Client: The site on my target, the LysR substrate-binding domain-containing protein from Paracoccus, has a tryptophan on a loop, with an isoleucine, a proline and several glutamates nearby.

The target is: MAGPNEQVVISAVPLMGELIVPALMNIGATFPEIGVVYRSELGFANLADCSTIAIRAGAEPAGDRLAVRWLGRISVALVATQAYIARHGLPETPADLARYEMVAHDFPDGAAPWSRWLLHHTRTQRTIFRTNDETVLRLAIRSGRCAGFLPISSLIWSPELVELMPSSDEWAAPLWLVHDRGASQACRDVGRELADIVSRQLE

My starting design, a 77-residue minibinder, is: RRRRDDDDDELFRKYQPDLQPAVFAPNAGEARAALERQPREVLEVALDFFEHIAARRGGKRGEMYRELYEFLAEELR

Modelled complex:
Amino acid sequence: MAGPNEQVVISAVPLMGELIVPALMNIGATFPEIGVVYRSELGFANLADCSTIAIRAGAEPAGDRLAVRWLGRISVALVATQAYIARHGLPETPADLARYEMVAHDFPDGAAPWSRWLLHHTRTQRTIFRTNDETVLRLAIRSGRCAGFLPISSLIWSPELVELMPSSDEWAAPLWLVHDRGASQACRDVGRELADIVSRQLE
Amino acid sequence: RRRRDDDDDELFRKYQPDLQPAVFAPNAGEARAALERQPREVLEVALDFFEHIAARRGGKRGEMYRELYEFLAEELR
């Protein structure tokens, strides 16, 4: 098999896998001639190569060379297994979360809205470990030995995970699709399809 | 195995490839069309599955999932 004539790199902030992978499968079917590389990373890829799409959370990206599209708001839930809840009870107030064992993604301190929220509402927070691997994070929570924050999209296929409290708007972050204004046709085609699918999932 | 959650977990994961087209369809019509192409065995799992995700999802996506649950409940009567 000859390599594809064109490549597109998708660089997304961590924890986006369950949201983005279904779209990637559709993109692969729609554009079989385009090679797609998906990277889950905190840094931003070099958009100047005109073949890279970034998925960013938080402040709207700004720049004269950027094409930016709103995708929606990524929401997270604070979850644990039913077994964990049976042993530890549900919290009555946010301060009660201080008694829970937590695991977290290793975002820089204060970067995630839900991490800031949790720190604000508890005097001490017991984090068992932090990880930069979203698979490790999901495995830890599914073990029944801790709680943690996961995107709501991660819960579609995980009926064993139960919300400890209603999700807060303070935990949500805006999500953006970004590429260079002069992006290749392949990049624009992939970007449009990705944005269409992901934004509908976030509705 | 406990009846409710352990059996549901395995079934939902087993049938994930069959259910994904409806889960990620752009609207209820396309979602129903995707489900109508499935055998009854899949529709029976889908009924439980869409009940589960409709209960946990708000917004337009949640409304679509509730419509799919109602559609499946009628189809399987």
């Amino acid at each position: 098999m000859a390599g594809p004539n064109e490549q597109v790199v998708i660089s997304a902030v961590p924890l986006m896998g369950e949201l983005i992978v279904p779209a990637l499968m559709n993109i692969g079917a729609t554009f079989p001639e385009i090679g797609v590389v998906y990277r889950s990373e905190l840094g931003f890829a070099n958009l100047a190569d005109c073949s890279t799409i970034a998925i960013r959370a938080g402040a709207e990206p700004a720049g004269d060379r950027l094409a930016v599209r709103w995708l929606g708001r990524i929401s997270v839930a604070l979850v644990a297994t039913q077994a964990y809840i049976a042993r530890h009870g549900l919290p009555e107030t946010p301060a009660d979360l201080a008694r829970y064992e937590m695991v977290a993604h290793d975002f820089p301190d204060g970067a995630a809205p839900w991490s800031r929220w949790l720190l604000h509402h508890t005097r001490t927070q017991r984090t068992i470990f932090r990880t930069n691997d979203e698979t490790v994070l999901r495995l830890a929570i599914r073990s029944g030995r801790c709680a943690g924050f996961l995107p709501i999209s991660s819960l579609i296929w995980s009926p064993e995970l139960v919300e400890l409290m209603p999700s807060s708007d303070e935990w949500a972050a805006p999500l953006w699709l970004v590429h260079d204004r002069g992006a290749s046709q392949a990049c624009r085609d992939v970007g449009r399809e990705l944005a269409d699918i992901v934004s509908r999932q976030l509705e | 195995r406990r009846r409710r959650d352990d059996d549901d977990d395995e079934l939902f994961r087993k049938y994930q490839p069959d259910l994904q087209p409806a889960v990620f369809a752009p609207n209820a019509g396309e979602a129903r069309a995707a489900l109508e192409r499935q055998p009854r065995e899949v529709l029976e799992v889908a009924l439980d599955f869409f009940e589960h995700i409709a209960a946990r999802r708000g917004g337009k996506r949640g409304e679509m999932y509730r419509e799919l649950y109602e559609f499946l409940a009628e189809e399987l009567r």

Consultant: That tryptophan is the target's W157, between I156 at the end of a helix and the loop residues S158, P159 and E160. The binder meets this stretch with its first and third helices. The structures we discuss are computed, so every effect on binding is a prediction, not a measurement.

Client: What does Q16W do in the binder's first helix?

Consultant: It is predicted to weaken binding greatly. Q16 lies against the target's W157, whereas the mutant has no reliable pose. A rigid double ring may not fit where the slender glutamine does.

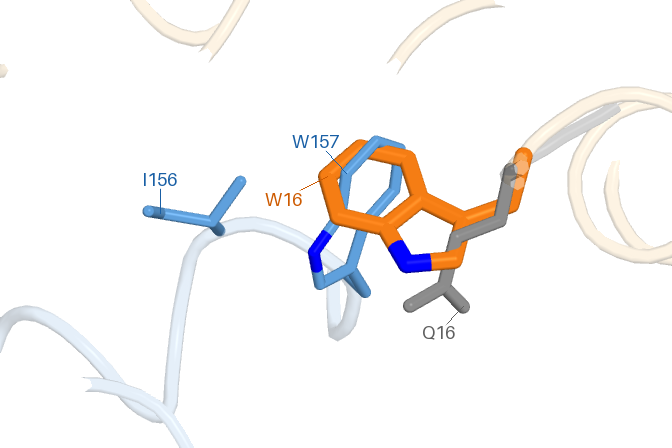
Q16W overlaid on the earlier pose near target I156 and W157, with the old side chain gray, the new one orange and target residues blue. Throughout, dashed lines are the polar contacts of just the one model drawn; the text counts only contacts that most of the models share.

Client: What about L19I with F24L, in the same helix?

Consultant: That mutant underperforms in silico. The binder's L19 rests on target W157, and its F24 on target P22, I156 and Q201. With both changed, the placement becomes uncertain. The replacements are still hydrophobic, so shape may matter, but either could be responsible.

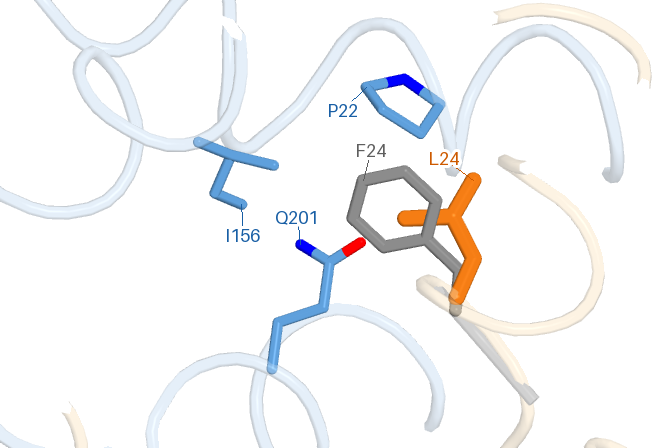
F24L overlaid on the earlier pose, with target P22, I156 and Q201.

Client: And Q16A together with I53Y?

Consultant: Predicted affinity is much lower. The original side chains touch target W157 and, from the third helix, target I156; the mutant has no dependable pose. Alanine could leave a gap or tyrosine could crowd the interface, and the pair doesn't tell us which.

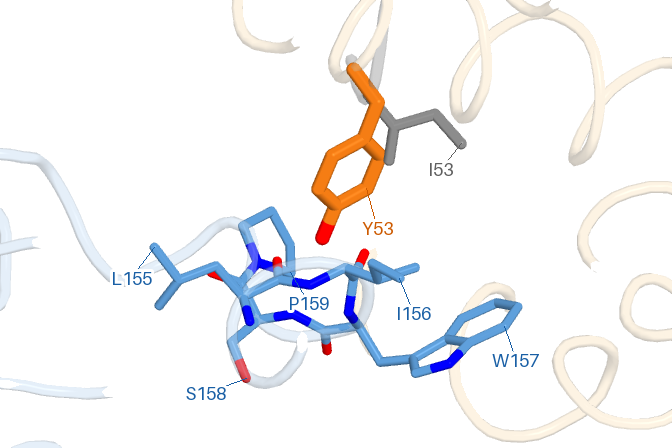
I53Y overlaid on the earlier pose, beside the target stretch from L155 to P159.

Client: How does Q20E with P26K fare?

Consultant: It comes out ahead in the prediction, and both mutations enter the running best. In the first helix, E20 keeps the glutamine's contact with target W157. In the following loop, K26 lies against target R200 as the proline did, despite their like charges. Elsewhere, binder D9 gains a salt bridge to target R142, and binder H52 a hydrogen bond to the backbone of target I156. The binder may sit a little differently, though neither mutation can be credited alone.

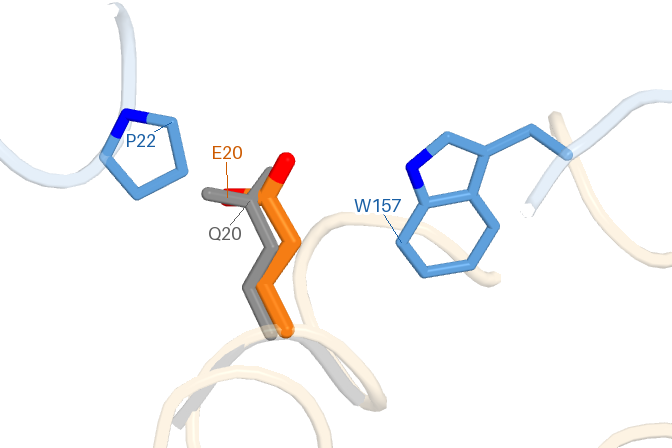
Q20E with target P22 and W157.

Client: What happens with Q16F?

Consultant: The modelled interface deteriorates sharply. Glutamine's contact with target W157 gives way to an uncertain pose. Stacking one ring on another can be favorable, but this position seems to lack the room or the angle for it.

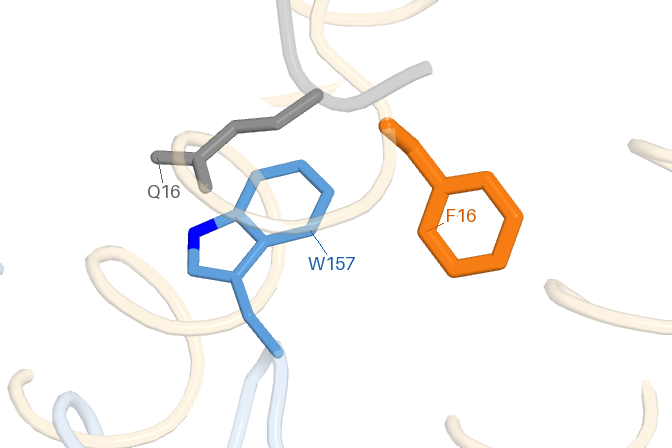
Q16F overlaid on the earlier pose, next to target W157.

Client: And F49D, in the third helix?

Consultant: It comes out far behind in the prediction. The binder's F49 covers target I156 and W157, and with aspartate no convincing pose emerges. A short, charged side chain probably cannot replace that hydrophobic cover, and it is costly to bury away from water.

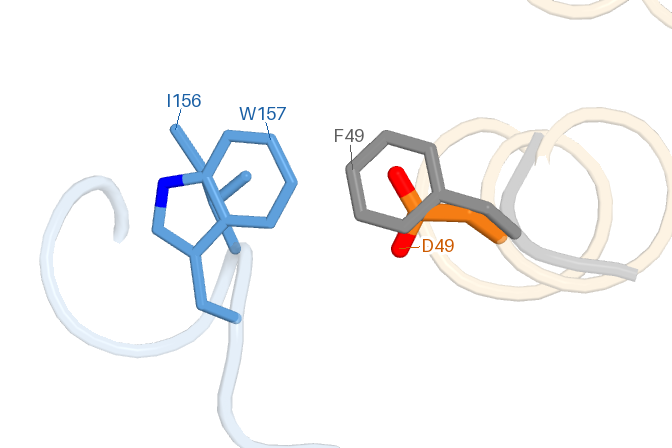
F49D overlaid on the earlier pose, with target I156 and W157.

Client: What does F12A do in the first helix?

Consultant: Predicted affinity is about the same, so the running best keeps F12. The ring rests on target P159, while alanine only grazes P159 and W157. Binder F24 gains contact with target L19, but the D9 salt bridge goes, as do hydrogen bonds from binder R13 and H52 to target S158 and I156. The contacts don't explain why those losses cost so little.

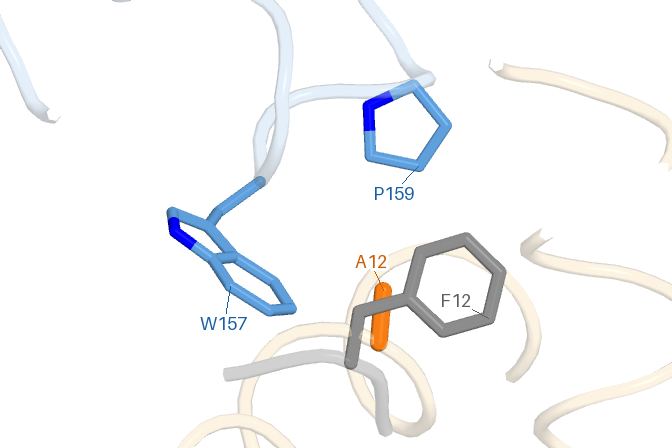
F12A with target W157 and P159.

Client: How about Q16R?

Consultant: This mutant outperforms the running best in silico and replaces it. Arginine keeps the contact with target W157 and adds a salt bridge to target E18. Its long, flexible chain can apparently run along the ring and deliver a positive charge to the glutamate. Binder E20 also picks up target P22, while binder R13 loses its hydrogen bond to target S158.

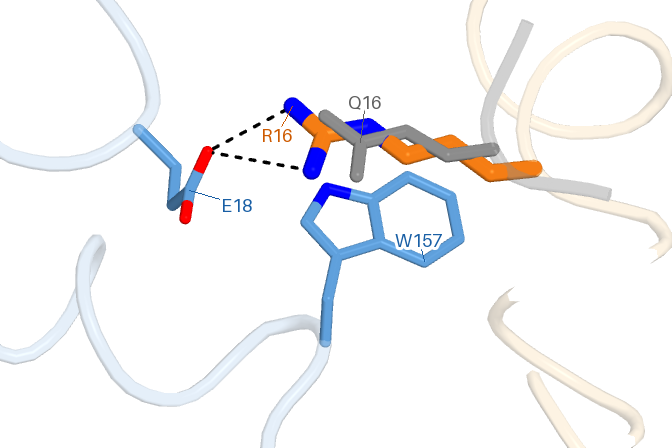
Q16R with target E18 and W157.

Client: What follows from D9A, earlier in that helix?

Consultant: It is predicted to strengthen binding, and it is carried forward. The aspartate touches target P159 but sits close to the negative charge of target E160. Alanine keeps the proline contact without that repulsion, which plausibly explains the gain, even though binder F24 loses touch with target I156.

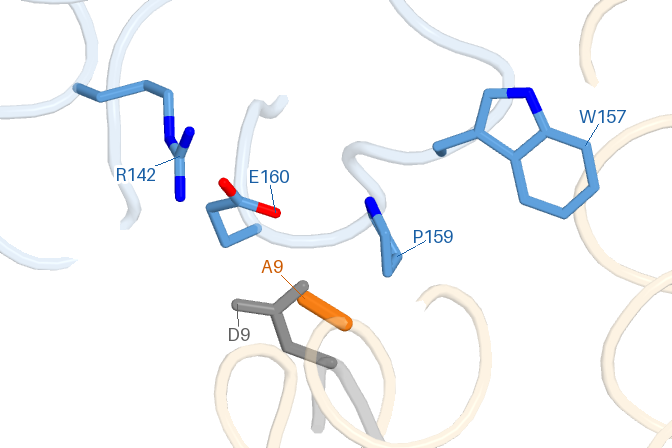
D9A with target R142, W157, P159 and E160.

Client: And R16F on that background?

Consultant: Predicted affinity is far lower. R16 pairs with target E18 and lies along W157, while the mutant has no trustworthy placement. Phenylalanine cannot make the salt bridge, and since it also fares badly in place of glutamine, the ring itself is probably part of the trouble.

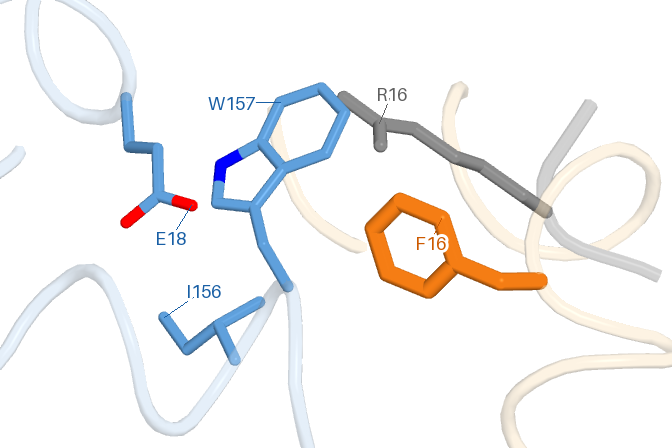
R16F with target E18, I156 and W157.

Client: What about D5S, near the start of the first helix?

Consultant: The modelled interface holds roughly level, and the running best retains D5. The aspartate only brushes target P159 and E160, whereas serine settles against E160. Removing a negative charge seems to matter little this far out on the rim.

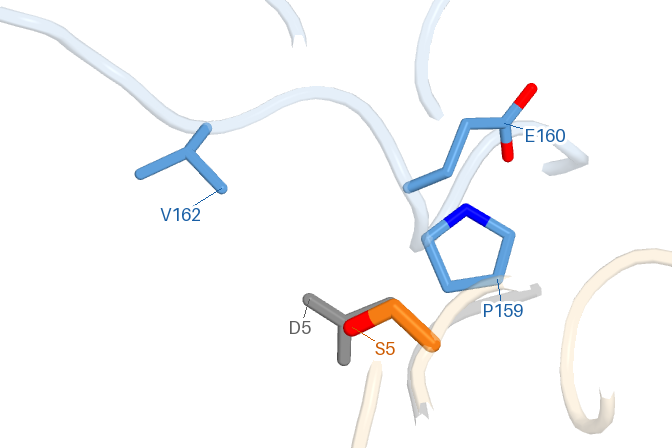
D5S with target P159, E160 and V162.

Client: How does H52F do alongside R77A?

Consultant: The modelled interface improves, and both mutations join the running best. In the third helix, H52 touches target P159 and hydrogen-bonds to the backbone of target L155 and I156. Phenylalanine gives up those bonds but stays on the proline, a good partner for a nonpolar ring. Binder F24 also gains contact with target E18, L19 and I156. Position 77, at the binder's tail, has no lasting target contact before or after. That makes F52 the likelier cause, but no mutant separates the two.

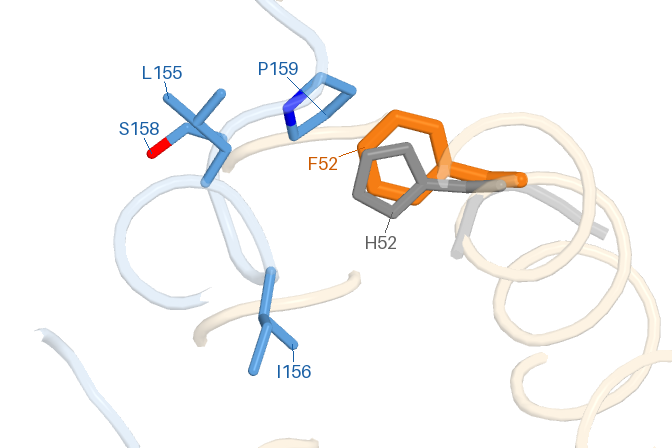
H52F with target L155, I156, S158 and P159.

Client: What is the effect of A9M?

Consultant: It underperforms badly in silico. Alanine sits against target P159, and with methionine the pose is no longer dependable. Taken with the aspartate result, this suggests a tight spot that suits a small, uncharged side chain.

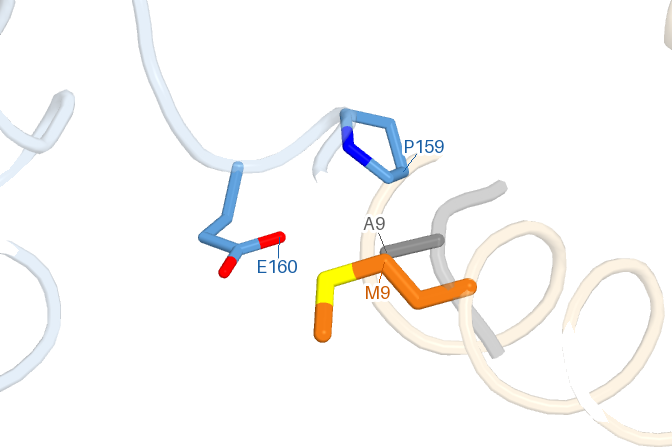
A9M with target P159 and E160.

Client: And F24K combined with R56E?

Consultant: The pair is predicted to weaken binding severely. Binder F24 spreads over target E18, L19, P22, I156 and Q201. From the third helix, R56 hydrogen-bonds to the backbone of target L155, S158 and L161. The mutant cannot be placed with confidence. Lysine brings charge to a largely hydrophobic patch, and glutamate cannot donate hydrogen bonds to backbone carbonyls, so either could do the damage.

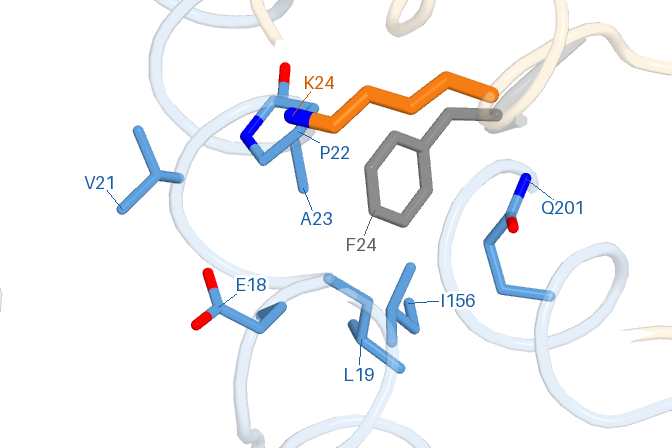
F24K overlaid on the earlier pose, with target residues including E18, L19, P22, I156 and Q201.

Client: What does K60A do in the fourth helix?

Consultant: It comes out behind in the prediction. Both lysine and alanine touch the target's terminal E203, but binder F24 loses contact with target E18. Lysine's positive charge may help near that acidic end, although no salt bridge appears, so the explanation is tentative.

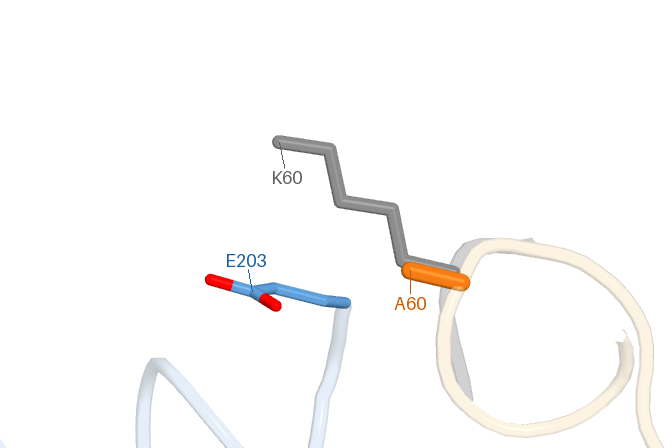
K60A with target E203.

Client: How about F24I with R61L?

Consultant: Predicted affinity is lower. Binder I24 keeps target P22 and Q201 and reaches I197, but loses the ring's contacts with E18, L19 and I156. In the fourth helix, L61 still touches target Q201, without R61's hydrogen bond to it or the backbone bond to E203. Binder V23 takes over position 24's backbone bond to Q201 but leaves I156, and binder R56 loses its bond to target S158. Both packing and polar contacts suffer, so the blame cannot go to one mutation.

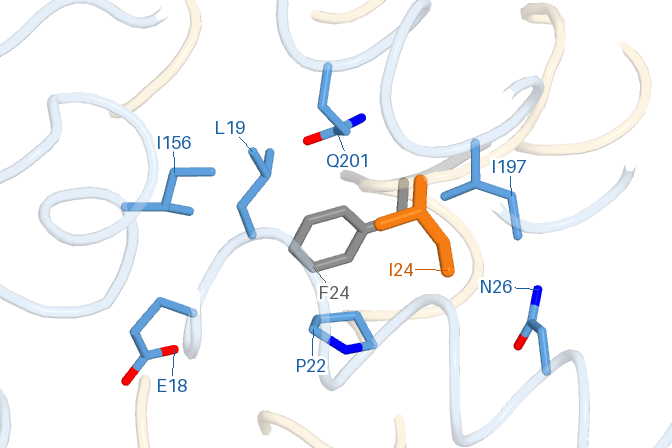
F24I with target residues including E18, L19, P22, I156, I197 and Q201.

Client: Which design is best overall?

Consultant: The one carrying D9A, Q16R, Q20E, P26K, H52F and R77A. It comes out far ahead of the start in the prediction, with a confidently modelled interface.

Its sequence is: RRRRDDDDAELFRKYRPDLEPAVFAKNAGEARAALERQPREVLEVALDFFEFIAARRGGKRGEMYRELYEFLAEELA

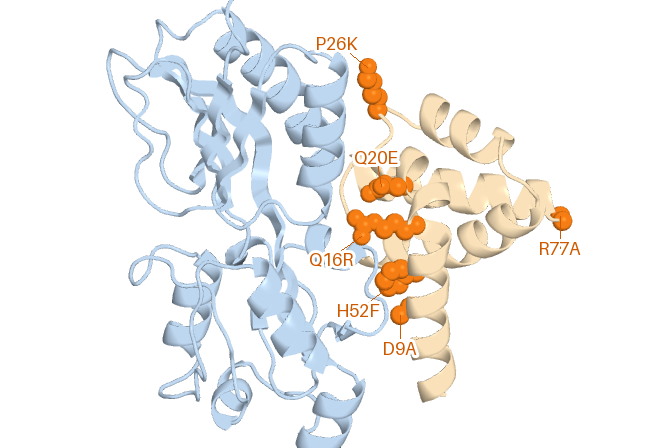
The whole final complex, with the target pale blue, the binder pale orange and side chains that differ from the start as orange spheres.

Client: So what does this target want from a binder?

Consultant: The predictions favor hydrophobic cover over the target's I156 and W157, supplied by binder L19, V23, F49 and I53, with F24 extending it toward target P22. At binder position 16 they favor a long, positive side chain that lies along W157 and reaches target E18. Against target P159, they favor a small, neutral residue at binder position 9 and accept phenylalanine at 52, while positions 5 and 12 tolerate smaller side chains.

Around that center, the best model uses positive binder residues: R13 pairs with target E160, R56 and R57 bond to the target backbone, and K60 and R61 meet the target's terminal stretch. Of these, only K60 is mutated alone.

The predictions argue against aromatic rings at binder position 16, aspartate at 49, and either negative charge or a long side chain at 9. They also favor keeping phenylalanine at 24, with the caution that every replacement there comes with a second mutation.